Fitting a nanobody to a charged and nonpolar site on a DUF3303 protein

A site that mixes charged and nonpolar side chains poses a chemical problem: a binder must cover the greasy parts without taking water from charges it cannot pair. Our target, a DUF3303 domain-containing protein, offers such a surface, built mostly from helices. Nothing here rests on binding measurements; every structure and effect is a prediction.

The target sequence is: MPKFLLKWKVNPQMMPTNPEECMKLLQSMNEEAKSLLDSGLILDWGEYCDGSGGYTTCEGDDITELHASLIKWWPYVEFDAKPVLTIDQVIRSTGAVAEMKSK

The starting nanobody is: QVQLVEYGGGSVQAGGYLRLSCVASGSTNRIYEMGWYRQAPGKERELVASITVGGITNYADSVKGRFTISRDNAKNTVYLQMNSLKPEDTAVYYCAADLFFEPIRYYWGQGTQVTVSS

A model of the two together, with the target as the first chain:
Amino acid sequence: MPKFLLKWKVNPQMMPTNPEECMKLLQSMNEEAKSLLDSGLILDWGEYCDGSGGYTTCEGDDITELHASLIKWWPYVEFDAKPVLTIDQVIRSTGAVAEMKSK
Amino acid sequence: QVQLVEYGGGSVQAGGYLRLSCVASGSTNRIYEMGWYRQAPGKERELVASITVGGITNYADSVKGRFTISRDNAKNTVYLQMNSLKPEDTAVYYCAADLFFEPIRYYWGQGTQVTVSS
Repeated sequence: MPKFLLKWKVNPQMMPTNPEECMKLLQSMNEEAKSLLDSGLILDWGEYCDGSGGYTTCEGDDITELHASLIKWWPYVEFDAKPVLTIDQVIRSTGAVAEMKSK
Repeated sequence: QVQLVEYGGGSVQAGGYLRLSCVASGSTNRIYEMGWYRQAPGKERELVASITVGGITNYADSVKGRFTISRDNAKNTVYLQMNSLKPEDTAVYYCAADLFFEPIRYYWGQGTQVTVSS
């Protein structure tokens, strides 16, 4: 199953202007992220130490479903999404190329 | 695949209450959001309430303050507590679920009838 690195960033201009509402929303998002991580629906999660954004990793087969999932958050949360390889996948692909070139 | 089975539909008088439940079975390990939709005769299916694995809820304006959605993740079950029922709440209520990162593909139950008499 393809793995993705998702770098996320909350758009502060689109957050509620009331500070109490804004903090409640952020706390809800943090509880959601914790539940996703604890359940194994996402593989990893981190926030940059300056609070400017973060990352998560997940798996998915259907790129259209992935796109739909990410744009549900637009414009409140912006994503940079990249498919990534595991170290074993990299070893397999580079090994195959090396074998082809040895002839 | 996910299968959803609704329980708890029936007939009540206006001002009464009902509690619906929906049990998910099958490949439930990727279920992210569960919820309830309803469809009255001649109308389009509409969202009533939904809840994510982390407990984020969404309610239709017409049911806010009267209906409460809750979820037991260990049992793959979602509940809808329906208070202060009105004749306008009469509909077939459908349980629905999506898988994580698959919001377009929904799984649906067969529906349960709720009838509210004046």

Numbering is sequential along each chain, rather than by an antibody scheme. The binder's CDR1 and CDR2 loops meet target E32, L36 and L41, while its CDR3 reaches from target L36 and I42 across C58 to the helix bearing E65 and K72. Each round makes replacements in the binder and compares the variant with the template, the best design so far.

Round 1, F100M/R105A, is predicted to destabilize the complex greatly. Binder F100 rests against target L36, L41 and I42, and the backbone of binder R105 hydrogen-bonds to target E65. The variant cannot be placed reliably. Losing the ring may weaken the nonpolar fit, but the two replacements cannot be separated.

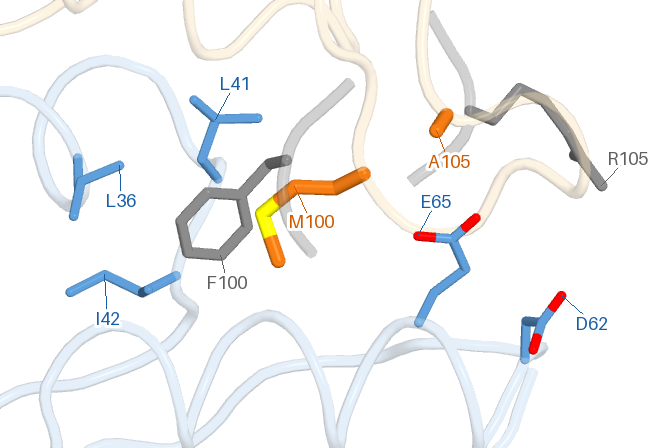
F100M/R105A overlaid on the template's pose near target L36, L41, I42 and E65, with old side chains gray, new ones orange and target residues blue. Dashes in these pictures mark polar contacts in a single prediction; the discussion ignores those that don't recur across predictions.

In round 2, Y32F/F100W ranks far worse. Binder Y32 hydrogen-bonds to target E32 and lies against L36. Phenylalanine lacks its hydroxyl, and tryptophan demands more room at position 100. Either could matter, though the new pose is too uncertain to tell.

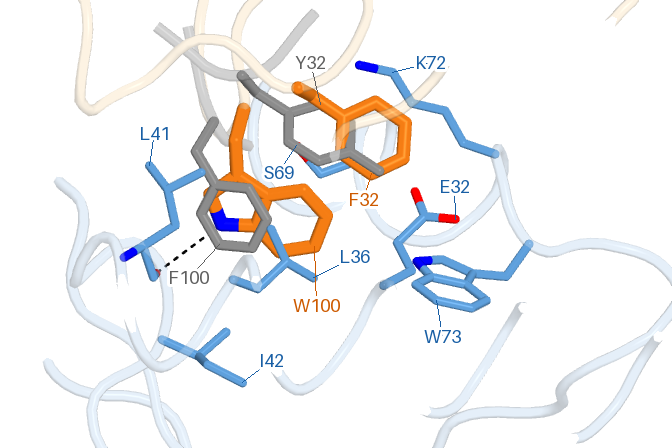
Y32F/F100W with target E32, L36, L41 and I42.

Round 3 brings N29F/R105Y, and predicted affinity falls. Binder N29 only grazes target L41, and R105 bonds through its backbone, which tyrosine also has. With no dependable pose for the variant, the contacts leave this result unexplained.

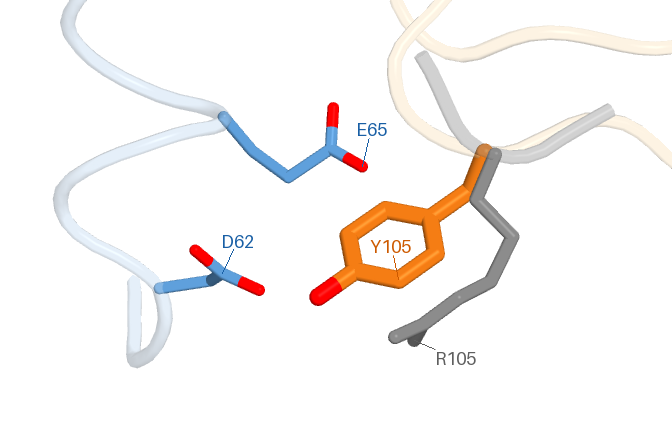
R105Y laid onto the template's pose beside target D62 and E65.

I31L/I56E/E102W, in round 4, is expected to hurt badly. Binder I31 brushes target L41, I56 touches target E32, and E102 touches target E65. No clear binding geometry emerges. A glutamate at 56 might repel target E32, although the bulky tryptophan is also a suspect.

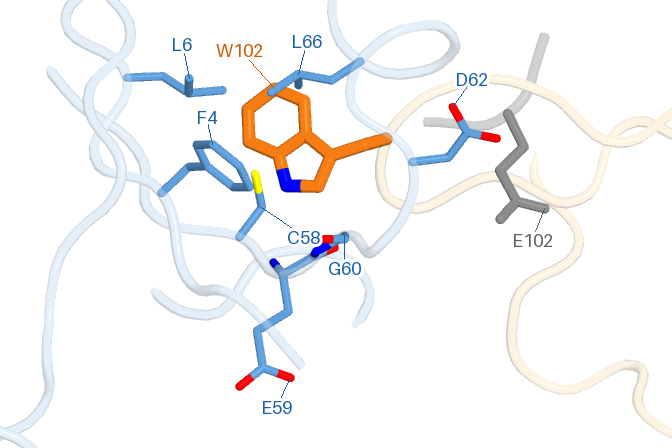
E102W superimposed on the template's pose near target C58, D62 and L66.

With V53F/R105N in round 5, predicted affinity falls steeply. Binder V53 makes a compact nonpolar contact with target L36, where a ring may be too large. The pose is unresolved, however, and arginine 105 is removed at the same time.

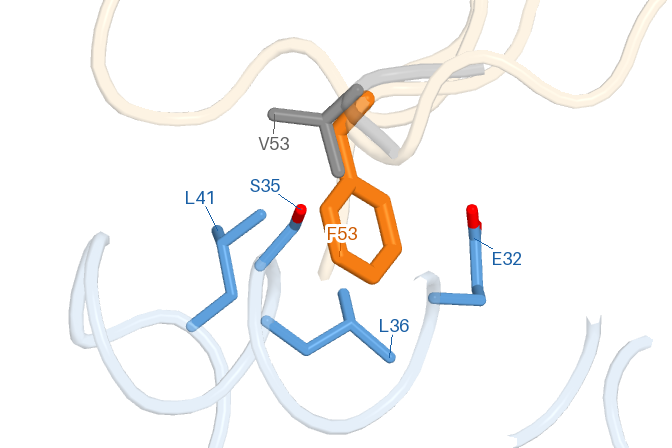
V53F on the template's pose, with target E32, S35 and L36.

Round 6 tests Y32M/P103I, which is predicted to be severely damaging. Methionine cannot reproduce the tyrosine's bond to target E32. Isoleucine replaces a compact proline seated against target E65, A68, S69 and K72. Both are plausible costs, but the variant has no trustworthy pose to confirm them.

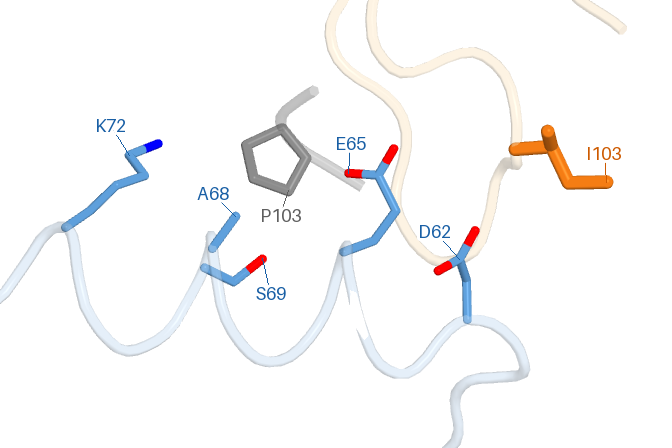
P103I overlaid on the template's pose beside target E65, A68, S69 and K72.

V53N/G54S ranks much worse in round 7. Asparagine puts a polar amide where valine meets target L36. Binder G54 bonds to target E32 through its backbone, and adding a side chain could restrict that geometry. The new contacts cannot be read with confidence.

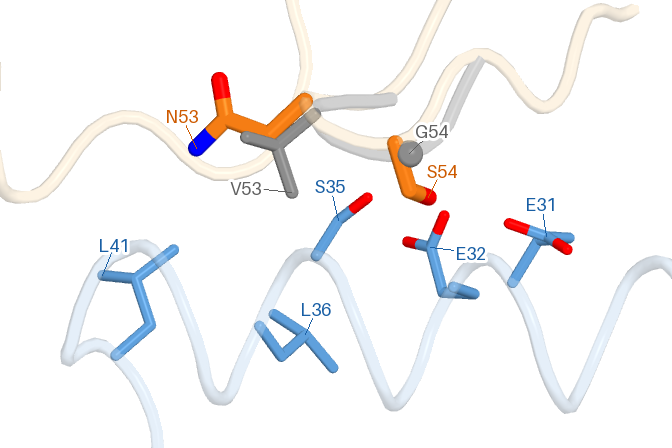
V53N/G54S laid onto the template's pose near target E32, S35 and L36.

Round 8, D98E/E102K, is predicted to stabilize the complex. Binder D98 has no steady partner, whereas the longer E98 forms a salt bridge with target K72. K102 keeps the contact with target E65 and adds a salt bridge to target D61. Better charge matching probably outweighs the loss of binder T52's bond to target E32 and P103's contact with target K72. The pair shares the credit, and this variant becomes the template.

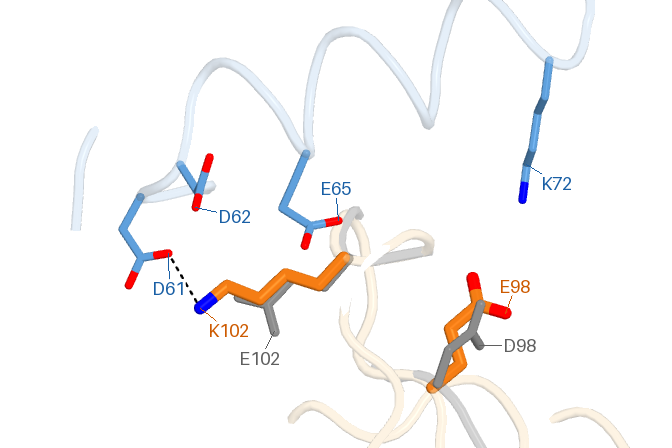
D98E/E102K with target D61, D62, E65 and K72.

In round 9, F101W is expected to hurt. Binder F101 sits among target L6, C58, L66 and S69. Tryptophan gives up S69 but reaches target F4, E59 and G60 as well. Touching more residues need not mean fitting them better, and the larger ring may be awkward here.

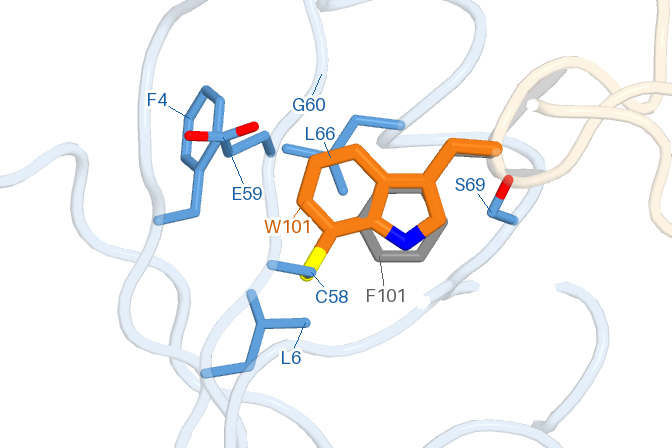
F101W among target F4, L6, C58, E59, G60 and L66.

Predicted affinity falls with K102S/I104L in round 10. Serine cannot make the lysine's salt bridge to target D61, and leucine reshapes a side chain lying on target E65 and A68. The lost charge is a reasonable explanation, though the variant's placement is uncertain.

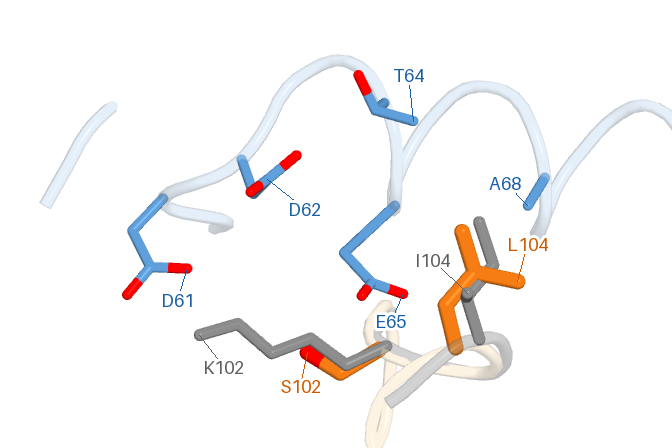
K102S/I104L beside target D61, E65 and A68.

Round 11 combines I31K/V53N and is predicted to be highly damaging. In this template both binder residues touch the target only lightly, near its L41. Both replacements exchange hydrocarbon for polar groups, which may disturb the loops themselves; no reliable pose is available to check.

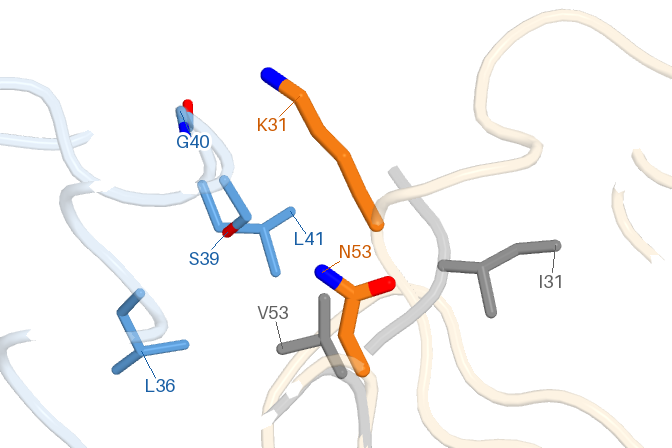
I31K/V53N on the template's pose near target L36, S39 and L41.

I31P alone, in round 12, ranks far worse and leaves the pose undefined. Losing a glancing contact with target L41 hardly explains so much. Proline removes a backbone NH and restricts rotation, so it may distort CDR1.

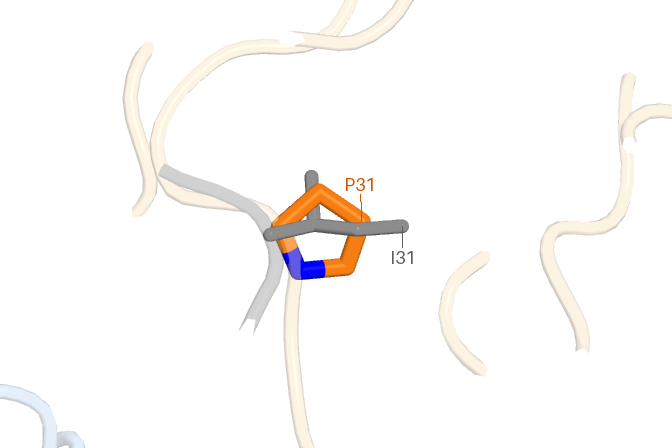
I31P, with no target residue close enough to be drawn.

Round 13 makes P103S, which is predicted to be tolerated, ranking about level with the template. Proline offers nonpolar contact with target E65, A68 and S69. Serine still touches the last two, bonds through its backbone to target E65 and S69, and also hydrogen-bonds to S69 and K72. Such bonds may merely repay the cost of shedding water. The template keeps proline.

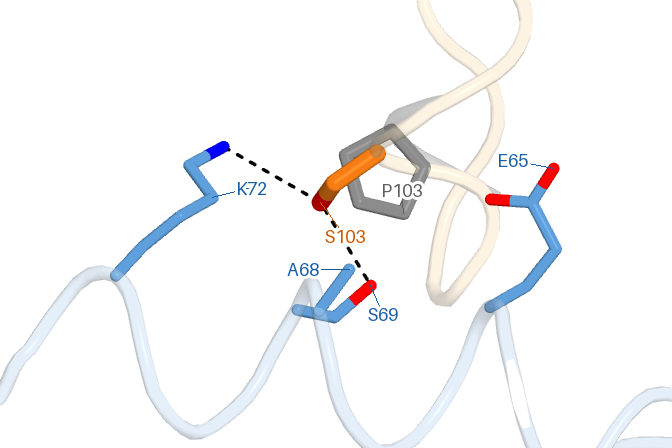
P103S with target E65, A68, S69 and K72.

F101L, in round 14, is predicted to be advantageous. Leucine retains target C58 and L66 while letting go of L6 and S69. Taken with the tryptophan result, this suggests that a compact nonpolar group fits more comfortably than a ring. L101 enters the template.

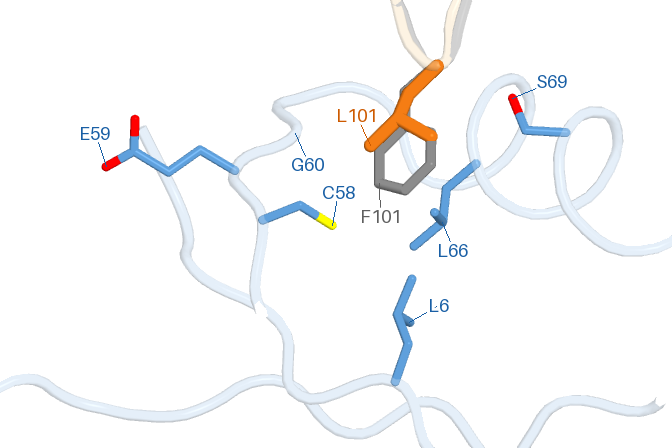
F101L among target L6, C58, L66 and S69.

Round 15, L101M/I104F, is predicted to destabilize the complex. Methionine keeps target L66 but loses C58. Binder I104 touches target E65 and A68, whereas F104 finds no steady partner, and the backbone bonds from binder 104 and 105 to target E65 disappear. CDR3 seems less well seated, despite added contacts in CDR2.

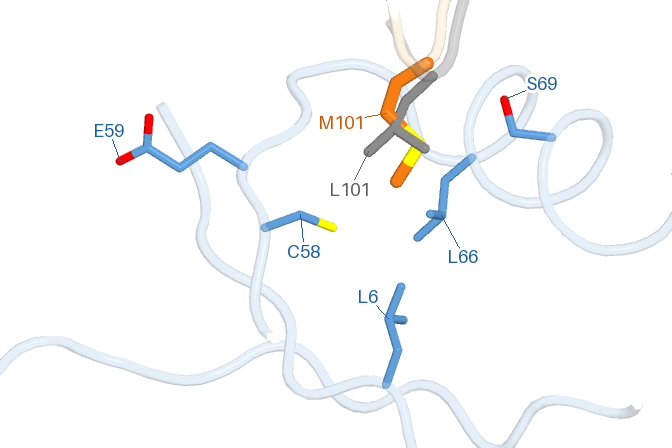
L101M near target L6, C58 and L66.

In round 16, I104F/Y106L ranks better. F104 now lies against target T64, E65 and A68, though without isoleucine's backbone bond. Neither tyrosine nor leucine at 106 has a steady target contact. Elsewhere, binder T52 regains its bond to target E32, while P103 loses target A68 and S69. Since I104F also appears in round 15, its effect may depend on its neighbors. Both replacements are carried forward.

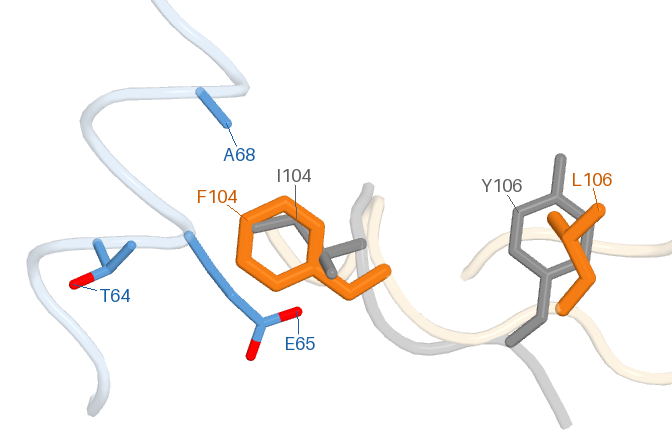
I104F/Y106L with target T64, E65 and A68.

T52V/G54N lowers predicted affinity in round 17. Valine resembles threonine in shape but lacks the hydroxyl, and the bond to target E32 is lost. N54 hydrogen-bonds to that glutamate in place of glycine's backbone, while binder V53 shifts from target S35 and L36 toward L41. The amide apparently does not compensate.

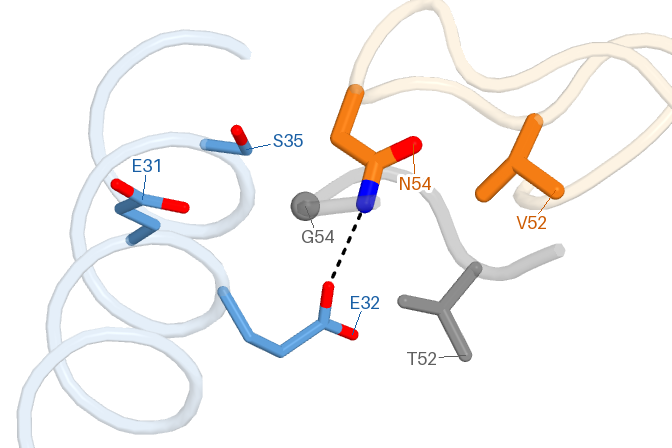
T52V/G54N beside target E31, E32 and S35.

Round 18, L101F/F104P, is predicted to destabilize the complex severely, leaving no credible pose. It restores the ring that round 14 disfavors near target L66. Proline also removes the aromatic surface covering target T64, E65 and A68, and may bend CDR3 away from that helix.

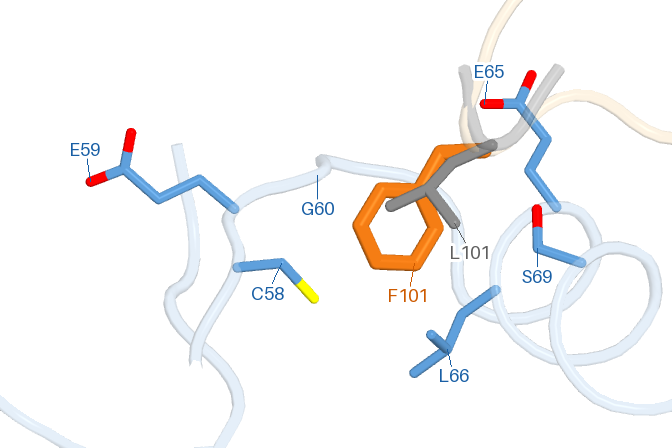
L101F near target C58, L66 and S69.

With I31L/V53I/F104M in round 19, predicted affinity rises. L31 still only skims target L41, and the slightly larger I53 keeps target S35 and L36. M104 preserves the ring's contacts and restores the backbone bond to target E65. Binder P103 recovers target A68 and S69, although K102 loses a salt bridge to target E65. The helix may be better fitted, but no single replacement can claim the gain. I31L's presence here also shows that it need not be the culprit in round 4. All three join the template.

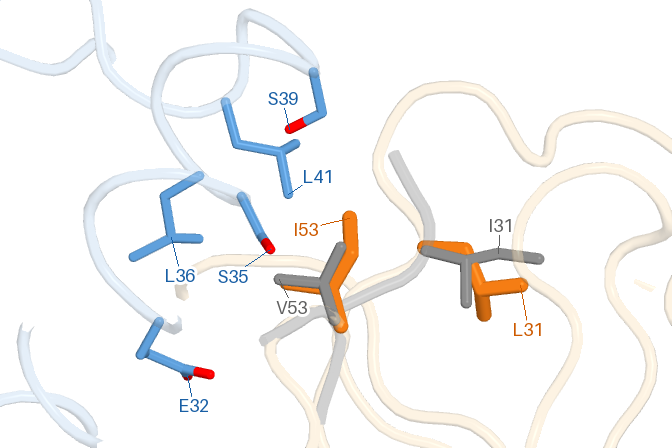
I31L and V53I near target S35, L36 and L41.

This is the best design overall, carrying I31L/V53I/D98E/F101L/E102K/I104M/Y106L. It ranks far better than the start, and its interface is predicted with confidence.

Its sequence is: QVQLVEYGGGSVQAGGYLRLSCVASGSTNRLYEMGWYRQAPGKERELVASITIGGITNYADSVKGRFTISRDNAKNTVYLQMNSLKPEDTAVYYCAAELFLKPMRLYWGQGTQVTVSS

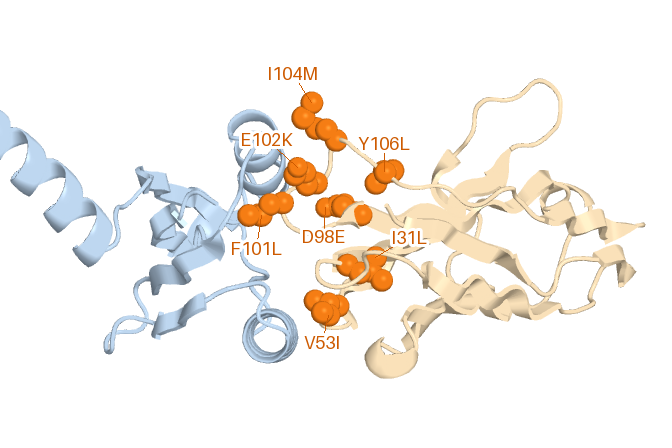
The final complex, with the target pale blue, the binder pale orange and side chains that differ from the start as orange spheres.

What does this target want? The predictions favor hydrogen-bonding partners for target E32, supplied by binder Y32, T52 and the backbone of G54. They favor nonpolar cover for target L36, L41 and I42, from binder F100 and a branched aliphatic residue at 53, and a compact leucine at 101 against target C58 and L66. Charges are best complemented, with binder K102 facing target D61 and binder E33 and E98 facing target K72. Along the target's E65 helix, proline or serine suits binder position 103, and methionine at 104 combines surface contact with a backbone bond.

The clearest things to avoid, each tested alone, are proline at binder position 31 and aromatic bulk at 101. The predictions also caution against removing the hydroxyls at 32 and 52, putting polar or aromatic groups at 53, placing proline at 104, and replacing G54, F100 or R105, although that evidence comes only from combined replacements.